# Nanobody replacements against an actinomycete S-adenosylmethionine tRNA ribosyltransferase

The target was S-adenosylmethionine tRNA ribosyltransferase from Actinomycetes, possibly just one domain of it. The site comprised the chain's N-terminus and nearby helical surfaces, where acidic side chains mix with leucines and alanines.

Target sequence: MGLGEEIVDKLAARKPESSICPSDVARDHGDDWRDLMDDVRAAAAELAAAGTVIITQGDREVDMAAAKGPIRIRRGPKWQD

The binder was a 117-residue nanobody, numbered sequentially like the target rather than by an antibody scheme.

Starting sequence: QVQLVESGGGLVQPGGSLRLSCAASRSIRIFFSIGWYRQAPGKERESVASHTFLGPIEYADSVKGRFTISRDNAKNTVYLQMNSLKPEDTAVYYCTTERWSSKTPSWGQGTQVTVSS

In silico complex, binder last:
């Protein structure tokens, strides 16, 4: 339903080893996209809890709740093609 | 921050149909959940229909098979199709949403549905 599916679609359109940031999803929603960053981060965290994606900073997988600063979203261990 | 405006209520005879609309001021794609509640005079507000991300659509037992929740992302609108209406469906109907970033629901002002002979 919405942002969660958009995250999955963005990752599916890229190579399996690629990553995206929350703004890559938020910017699809027009000029007010910065207002959506917390929503995209929350959707990514839900997908990470399900194993569909992982959250990274640099080369390390991190917990979204503990992360400070920019994060990347990558395909997770339960990703389905 | 998200404004919701319900419409489509009115007076209808038993057995009739109405379609309620809920126009959102923002894209409904940002919602974690969407739903409809109703409140009859002297009663507590009750859930009628809801849809949460990754979850099934849930209906109150009293409306199952008669009411259908749906959405149109292009119009930023949520709907409640109400068929086979009964006098006990008389209530103010409210649209509600939760954003992914917030657990506090946003509510519309409500639309009156009256089912009477």

All structures and outcomes here reflect how a prediction model saw the interface, and none was measured in a laboratory. Each mutant was made from, and compared with, the best design so far, called the working design. The starting nanobody had no reliable placement on the target.

## Mutant 1: E58S and R99L

Combining E58S in CDR2 with R99L in CDR3 gave a mutant that scored below the starting design. Each replacement removed a charge, but neither design docked reliably, so no contact could explain the drop.

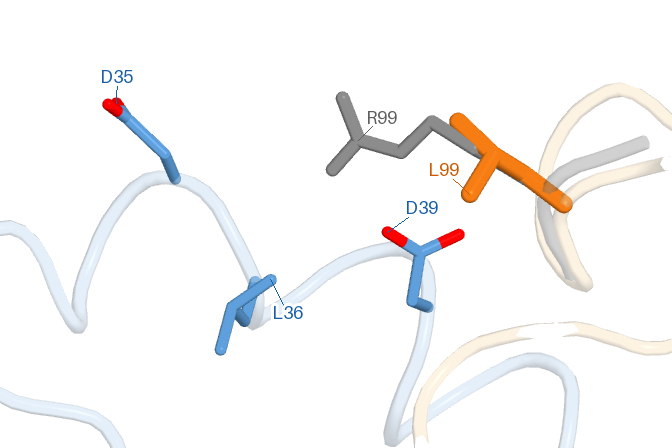
R99L is shown near target Asp35, Leu36 and Asp39, with the old side chain gray, the new one orange and target residues blue. These views use one predicted model apiece and draw its polar contacts as dashes; the description keeps to bonds found in a majority of the models.

## Mutant 2: S27F and R29K

The CDR1 pair S27F and R29K scored below the working design. One added an aromatic ring and the other kept a positive charge; the placement stayed uncertain.

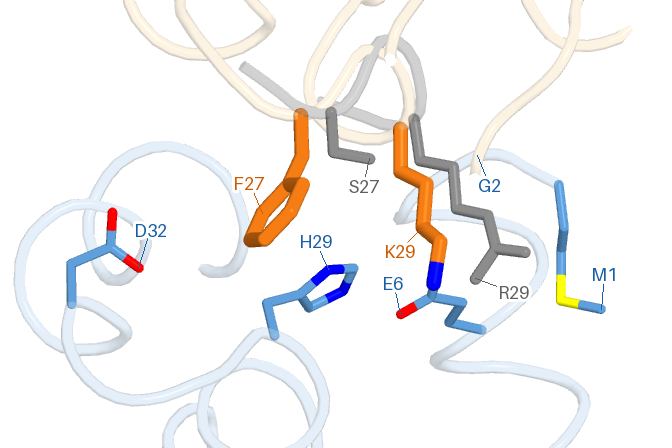
R29K and S27F are shown with target Met1, Gly2, Glu6, His29 and Asp32.

## Mutant 3: R26K and S101Y

With R26K in CDR1 and S101Y in CDR3, the nanobody scored lower. The second replacement added far more bulk, but without a dependable structure neither could be blamed.

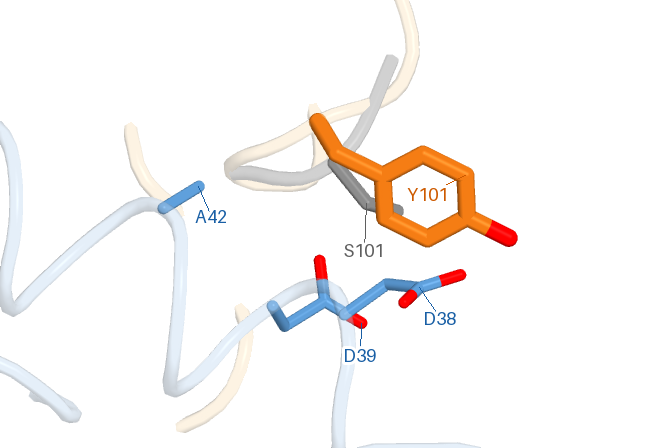
S101Y is shown near target Asp38, Asp39 and Ala42.

## Mutant 4: R26I

R26I alone scored below the working design. A branched hydrocarbon in place of this CDR1 arginine left the docking unresolved.

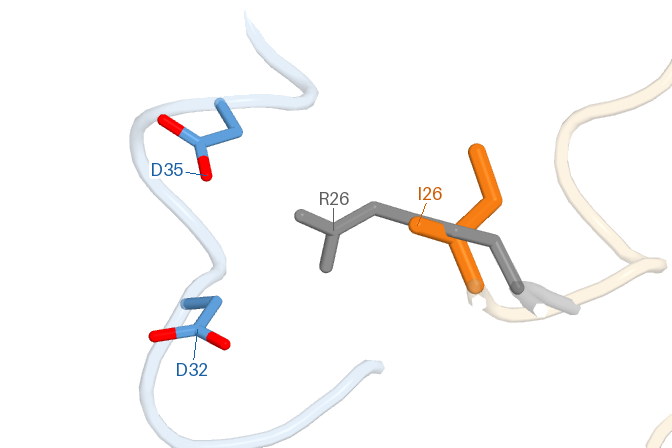
R26I is shown near target Asp32 and Asp35.

## Mutant 5: R99F

R99F in CDR3 also came in below. Losing a positive charge may have been unhelpful against an acidic surface, though no trustworthy contacts were available to test that idea.

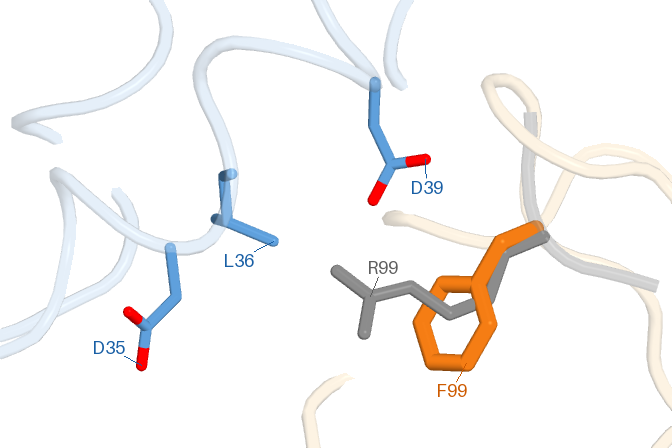
R99F is shown near target Asp35, Leu36 and Asp39.

## Mutant 6: W100R

W100R scored below the working design. Exchanging a large CDR3 ring for a flexible, charged side chain produced no settled binding mode.

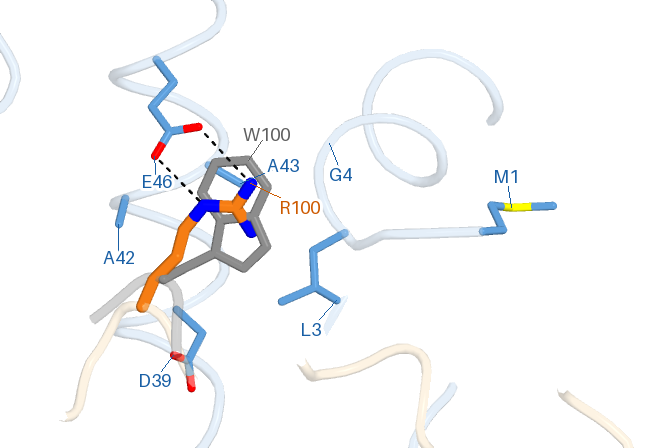
W100R is shown with target residues including Leu3, Asp39, Ala42, Ala43 and Glu46.

## Mutant 7: R26Q

A lower score followed R26Q in CDR1. Neutral, polar glutamine, like isoleucine, fared worse than arginine here, for reasons the uncertain structures could not reveal.

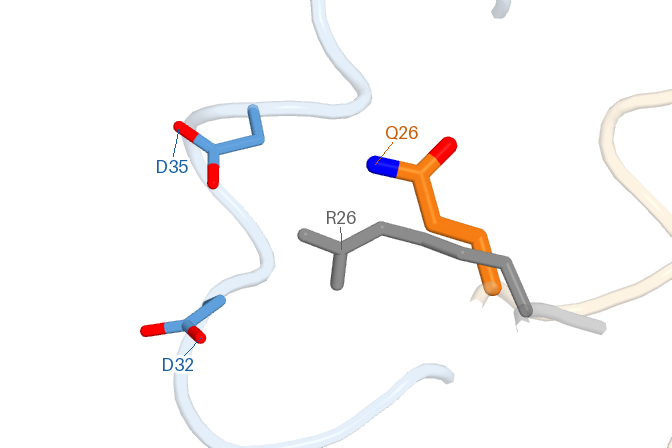
R26Q is shown near target Asp32 and Asp35.

## Mutant 8: F31Y

F31Y, which added a hydroxyl to a CDR1 ring, scored below the working design. The model again could not place the nanobody with confidence, and the starting sequence remained in use.

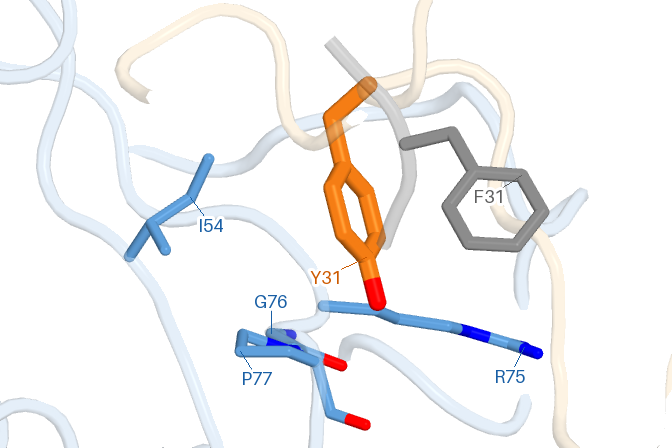
F31Y is shown with target Ile54, Arg75, Gly76 and Pro77, with the old binder laid onto the new pose.

## Mutant 9: I34M and G55R

Together, I34M in CDR1 and G55R in CDR2 scored above the starting design and became the working design. A credible complex now emerged, in which the binder's Met34 rested against target Met1, while Arg55 had no consistent partner. Flexible methionine may have accommodated the target's N-terminus, but replacing a glycine can also reshape a loop, so the credit could not be divided.

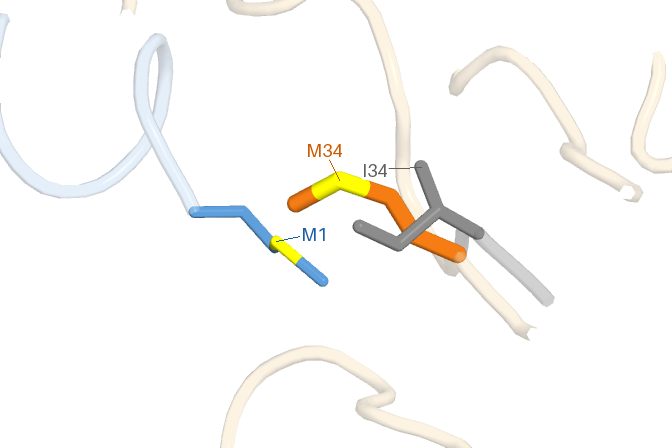
I34M is shown beside target Met1.

## Mutant 10: F53L and R99Q

F53L in CDR2 with R99Q in CDR3 scored far below the working design. The binder's Phe53 had lain against target Met1, Gly4, Glu46 and Leu47, and its Arg99 had formed a salt bridge with target Asp39. Leucine offers less surface than a ring, and glutamine has no charge to pair with aspartate. Either loss could have been why the mutant no longer docked reliably.

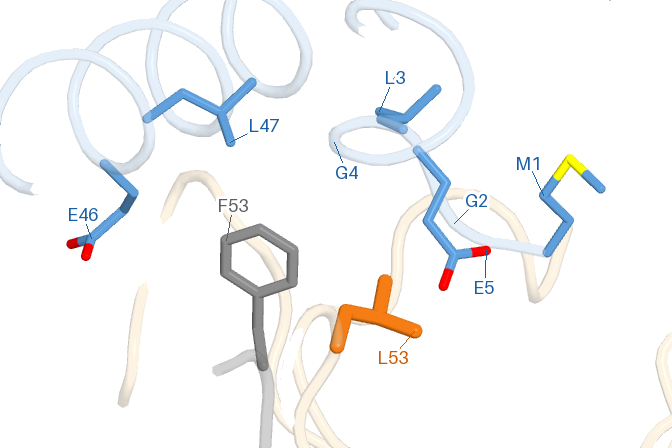
F53L is shown with target residues including Met1, Gly4, Glu46 and Leu47.

## Mutant 11: W100I

W100I in CDR3 scored above the working design and was kept. Tryptophan had touched target Leu3, Asp39, Ala42, Ala43 and Glu46; isoleucine retained only Asp39, Ala42 and Ala43. Elsewhere, however, the binder's Ile30 reached target Asp39, Phe53 reached Ala43, and Leu54 reached Leu47. Removing the bulky double ring probably let the neighboring loops settle closer.

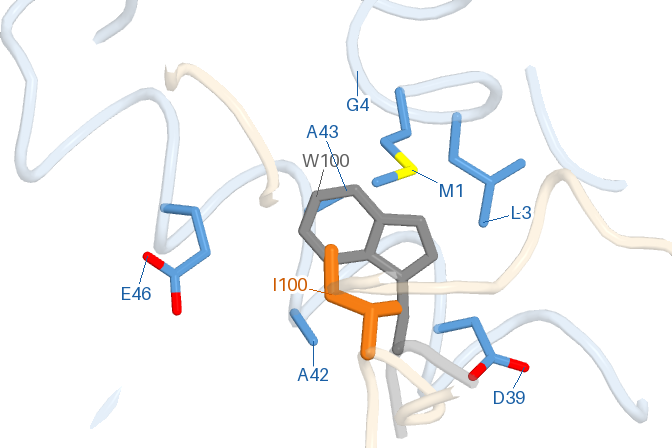
W100I is shown with target residues including Leu3, Asp39, Ala42, Ala43 and Glu46.

## Mutant 12: F31I and F53R

The mutant carrying F31I in CDR1 and F53R in CDR2 scored far below the working design. Its placement became uncertain. The binder's Phe31 had lacked a stable target contact, whereas Phe53 had covered target Gly4, Ala43, Glu46 and Leu47. Arginine plausibly suited that largely nonpolar patch poorly, although Phe31 might also have supported its own loop.

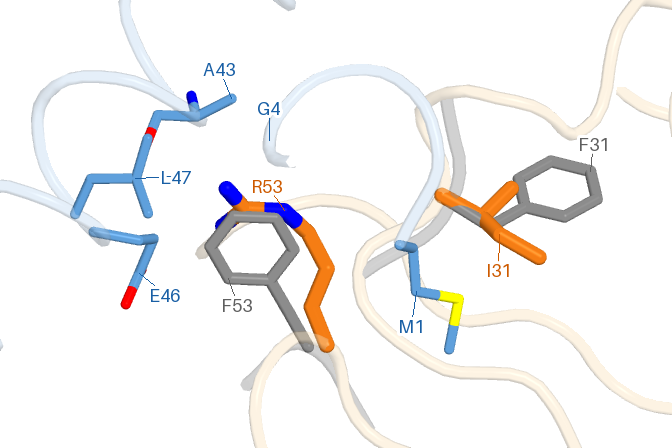
F53R and F31I are shown with target Met1, Gly4, Ala43, Glu46 and Leu47, with the mutant laid onto the earlier design's pose.

## Mutant 13: F32Y and I100Y

F32Y in CDR1 and I100Y in CDR3 together scored above the working design, and both were carried forward. The binder's residue 32 leaned on target Glu46 before and after. Tyr100 kept isoleucine's contacts with target Asp39, Ala42 and Ala43, added Leu3, and hydrogen-bonded to the Met1 backbone, while the binder's Phe53 lost touch with Ala43. Tyrosine may have supplied reach and a polar tip without tryptophan's width, though neither replacement was tested alone.

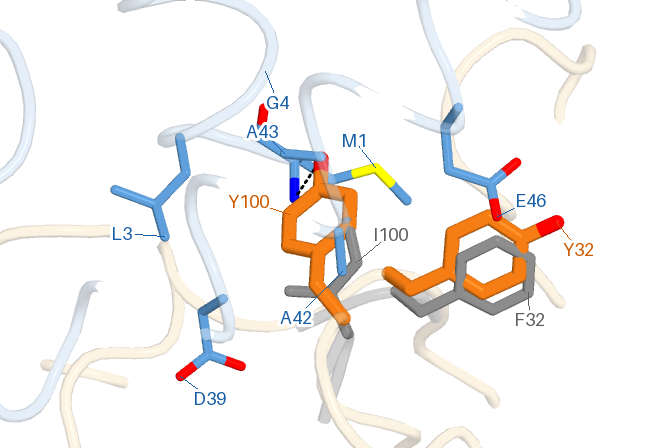
I100Y and F32Y are shown with target residues including Met1, Leu3, Asp39, Ala42, Ala43 and Glu46.

## Mutant 14: F31R and Y100H

F31R in CDR1 plus Y100H in CDR3 fell far below the working design. The binder's Phe31 had by now formed a main-chain hydrogen bond with the backbone of target Met1, and Tyr100 had spanned the Leu3 and alanine patch. Shorter, more polar histidine may have filled that space poorly, or arginine may have disturbed CDR1. The mutant had no dependable structure to distinguish these explanations.

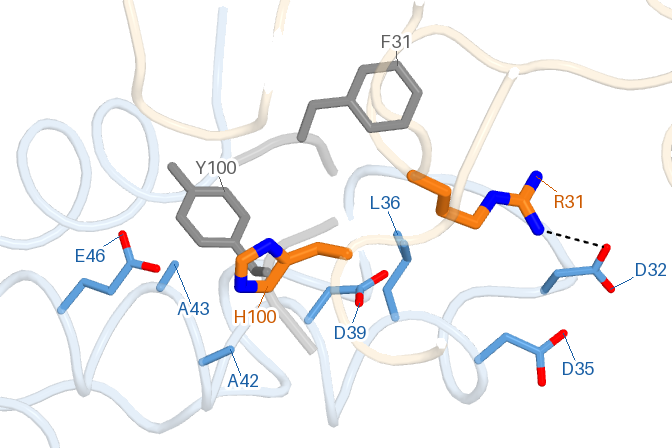
Y100H and F31R are shown with target residues including Asp35, Leu36, Asp39, Ala42 and Ala43.

## Mutant 15: T104E

T104E in CDR3 scored about level with the working design and was not adopted. Neither threonine nor glutamate made lasting contact with the target, which probably explained why an extra negative charge mattered so little.

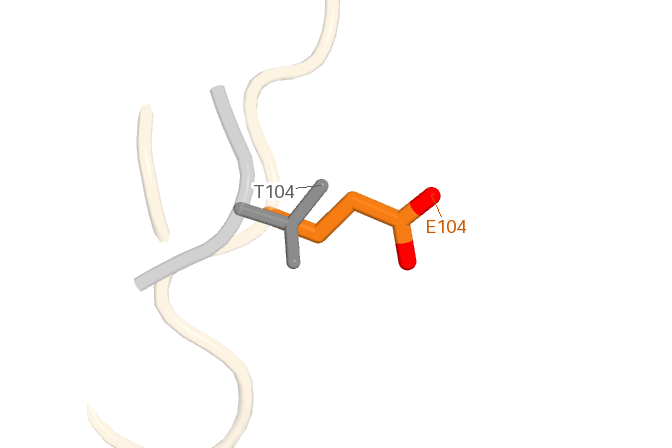
T104E is shown with no target residue close enough to be drawn.

## Mutant 16: R29I

R29I in CDR1 scored above the working design and replaced it. Arginine had touched target Gly2 and His29, formed a salt bridge with Glu6, and shared a backbone hydrogen bond with Leu3. Isoleucine gave up the salt bridge, kept the rest, and added packing against Leu3. That nonpolar fit apparently outweighed the charge pair, which may have contributed little if exposed to water.

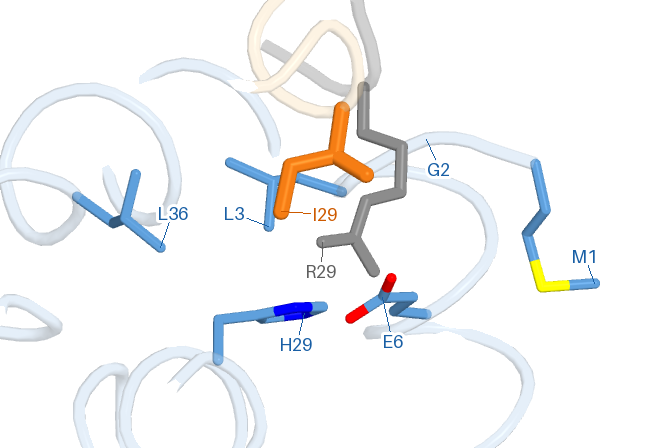
R29I is shown with target residues including Gly2, Leu3, Glu6 and His29.

## Mutant 17: Y32L and Y100N

Pairing Y32L in CDR1 with Y100N in CDR3 put the score far below the working design's. The binder's Leu32 still met target Glu46. Tyr100 had contacted target Leu3, Asp39, Ala42 and Ala43, with its hydrogen bond now going to the Gly4 backbone; Asn100 touched only Asp39.

Target Met1 gained contacts with the binder's Met34, His51 and Phe53, but lost its backbone hydrogen bond to framework Asn73. Uncovering the nonpolar patch at position 100 seemed the likelier cost, although Y32L could have contributed.

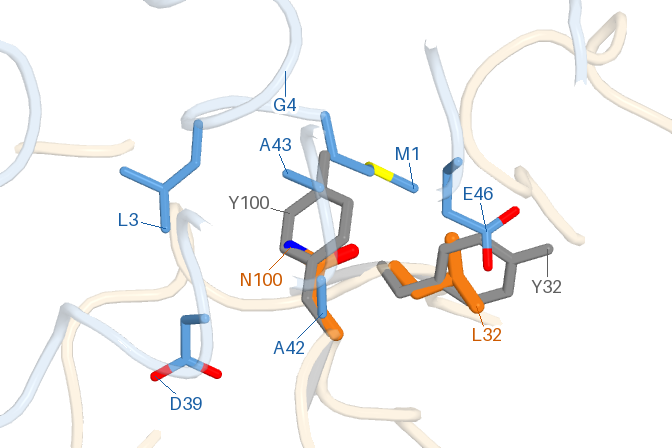
Y100N and Y32L are shown with target residues including Leu3, Gly4, Asp39, Ala42, Ala43 and Glu46.

## Mutant 18: I30F

I30F in CDR1 scored far below the working design. Isoleucine had touched only target Asp39, while phenylalanine reached Leu3 and Leu36 as well. The added contacts did not explain the drop; the larger ring may have crowded an already fitted interface.

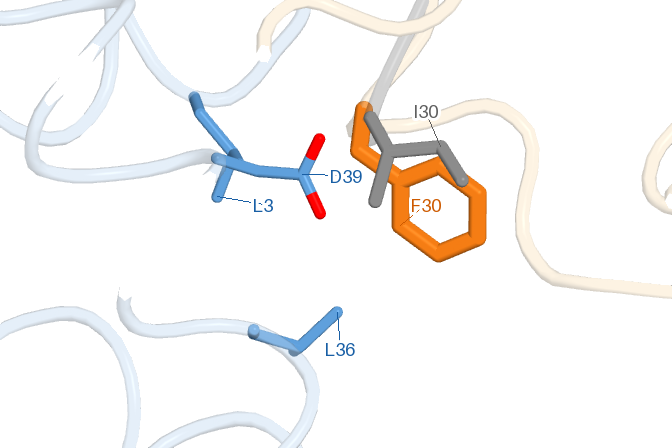
I30F is shown with target Leu3, Leu36 and Asp39.

## The final design

Mutant 16 was the best overall, carrying R29I, F32Y, I34M, G55R and W100Y relative to the start. It scored far above the starting nanobody, and its interface was predicted with confidence.

Final sequence: QVQLVESGGGLVQPGGSLRLSCAASRSIIIFYSMGWYRQAPGKERESVASHTFLRPIEYADSVKGRFTISRDNAKNTVYLQMNSLKPEDTAVYYCTTERYSSKTPSWGQGTQVTVSS

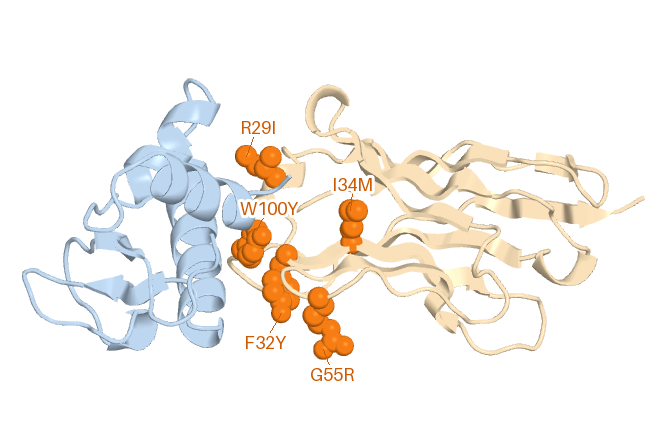
The final complex is shown with the target pale blue, the binder pale orange and side chains that differ from the start as orange spheres.

## What the predictions favored

Nonpolar packing around the target's N-terminus and helices carried much of the modelled interface. At binder position 29, isoleucine against target Leu3 was preferred to a salt-bridging arginine. Position 100 favored a largely hydrophobic side chain smaller than tryptophan; the retained tyrosine covered target Leu3, Ala42 and Ala43 and hydrogen-bonded to the Gly4 backbone. The binder's Phe53 and Leu54 shared target Leu47, and its Tyr32 lay against Glu46.

Polar groups supplied specific anchors. The binder's Arg99 paired with target Asp39 and Lys103 with Glu46, while Ser101 hydrogen-bonded to Asp39 and framework Asn73 to the Met1 backbone. Lys103 and Asn73 were never varied, and Met34 and Arg55 arrived as a helpful pair but had no steady target contact in the final model.

The predictions argued most directly against enlarging Ile30 to phenylalanine. They also disfavored removing the charge at 99, placing arginine or a smaller polar residue at 100, and replacing Phe31 or Phe53, though that evidence came from paired replacements or uncertain structures. Overall, they favored nonpolar side chains sized to their space, with positive charges positioned to meet target Asp39 and Glu46.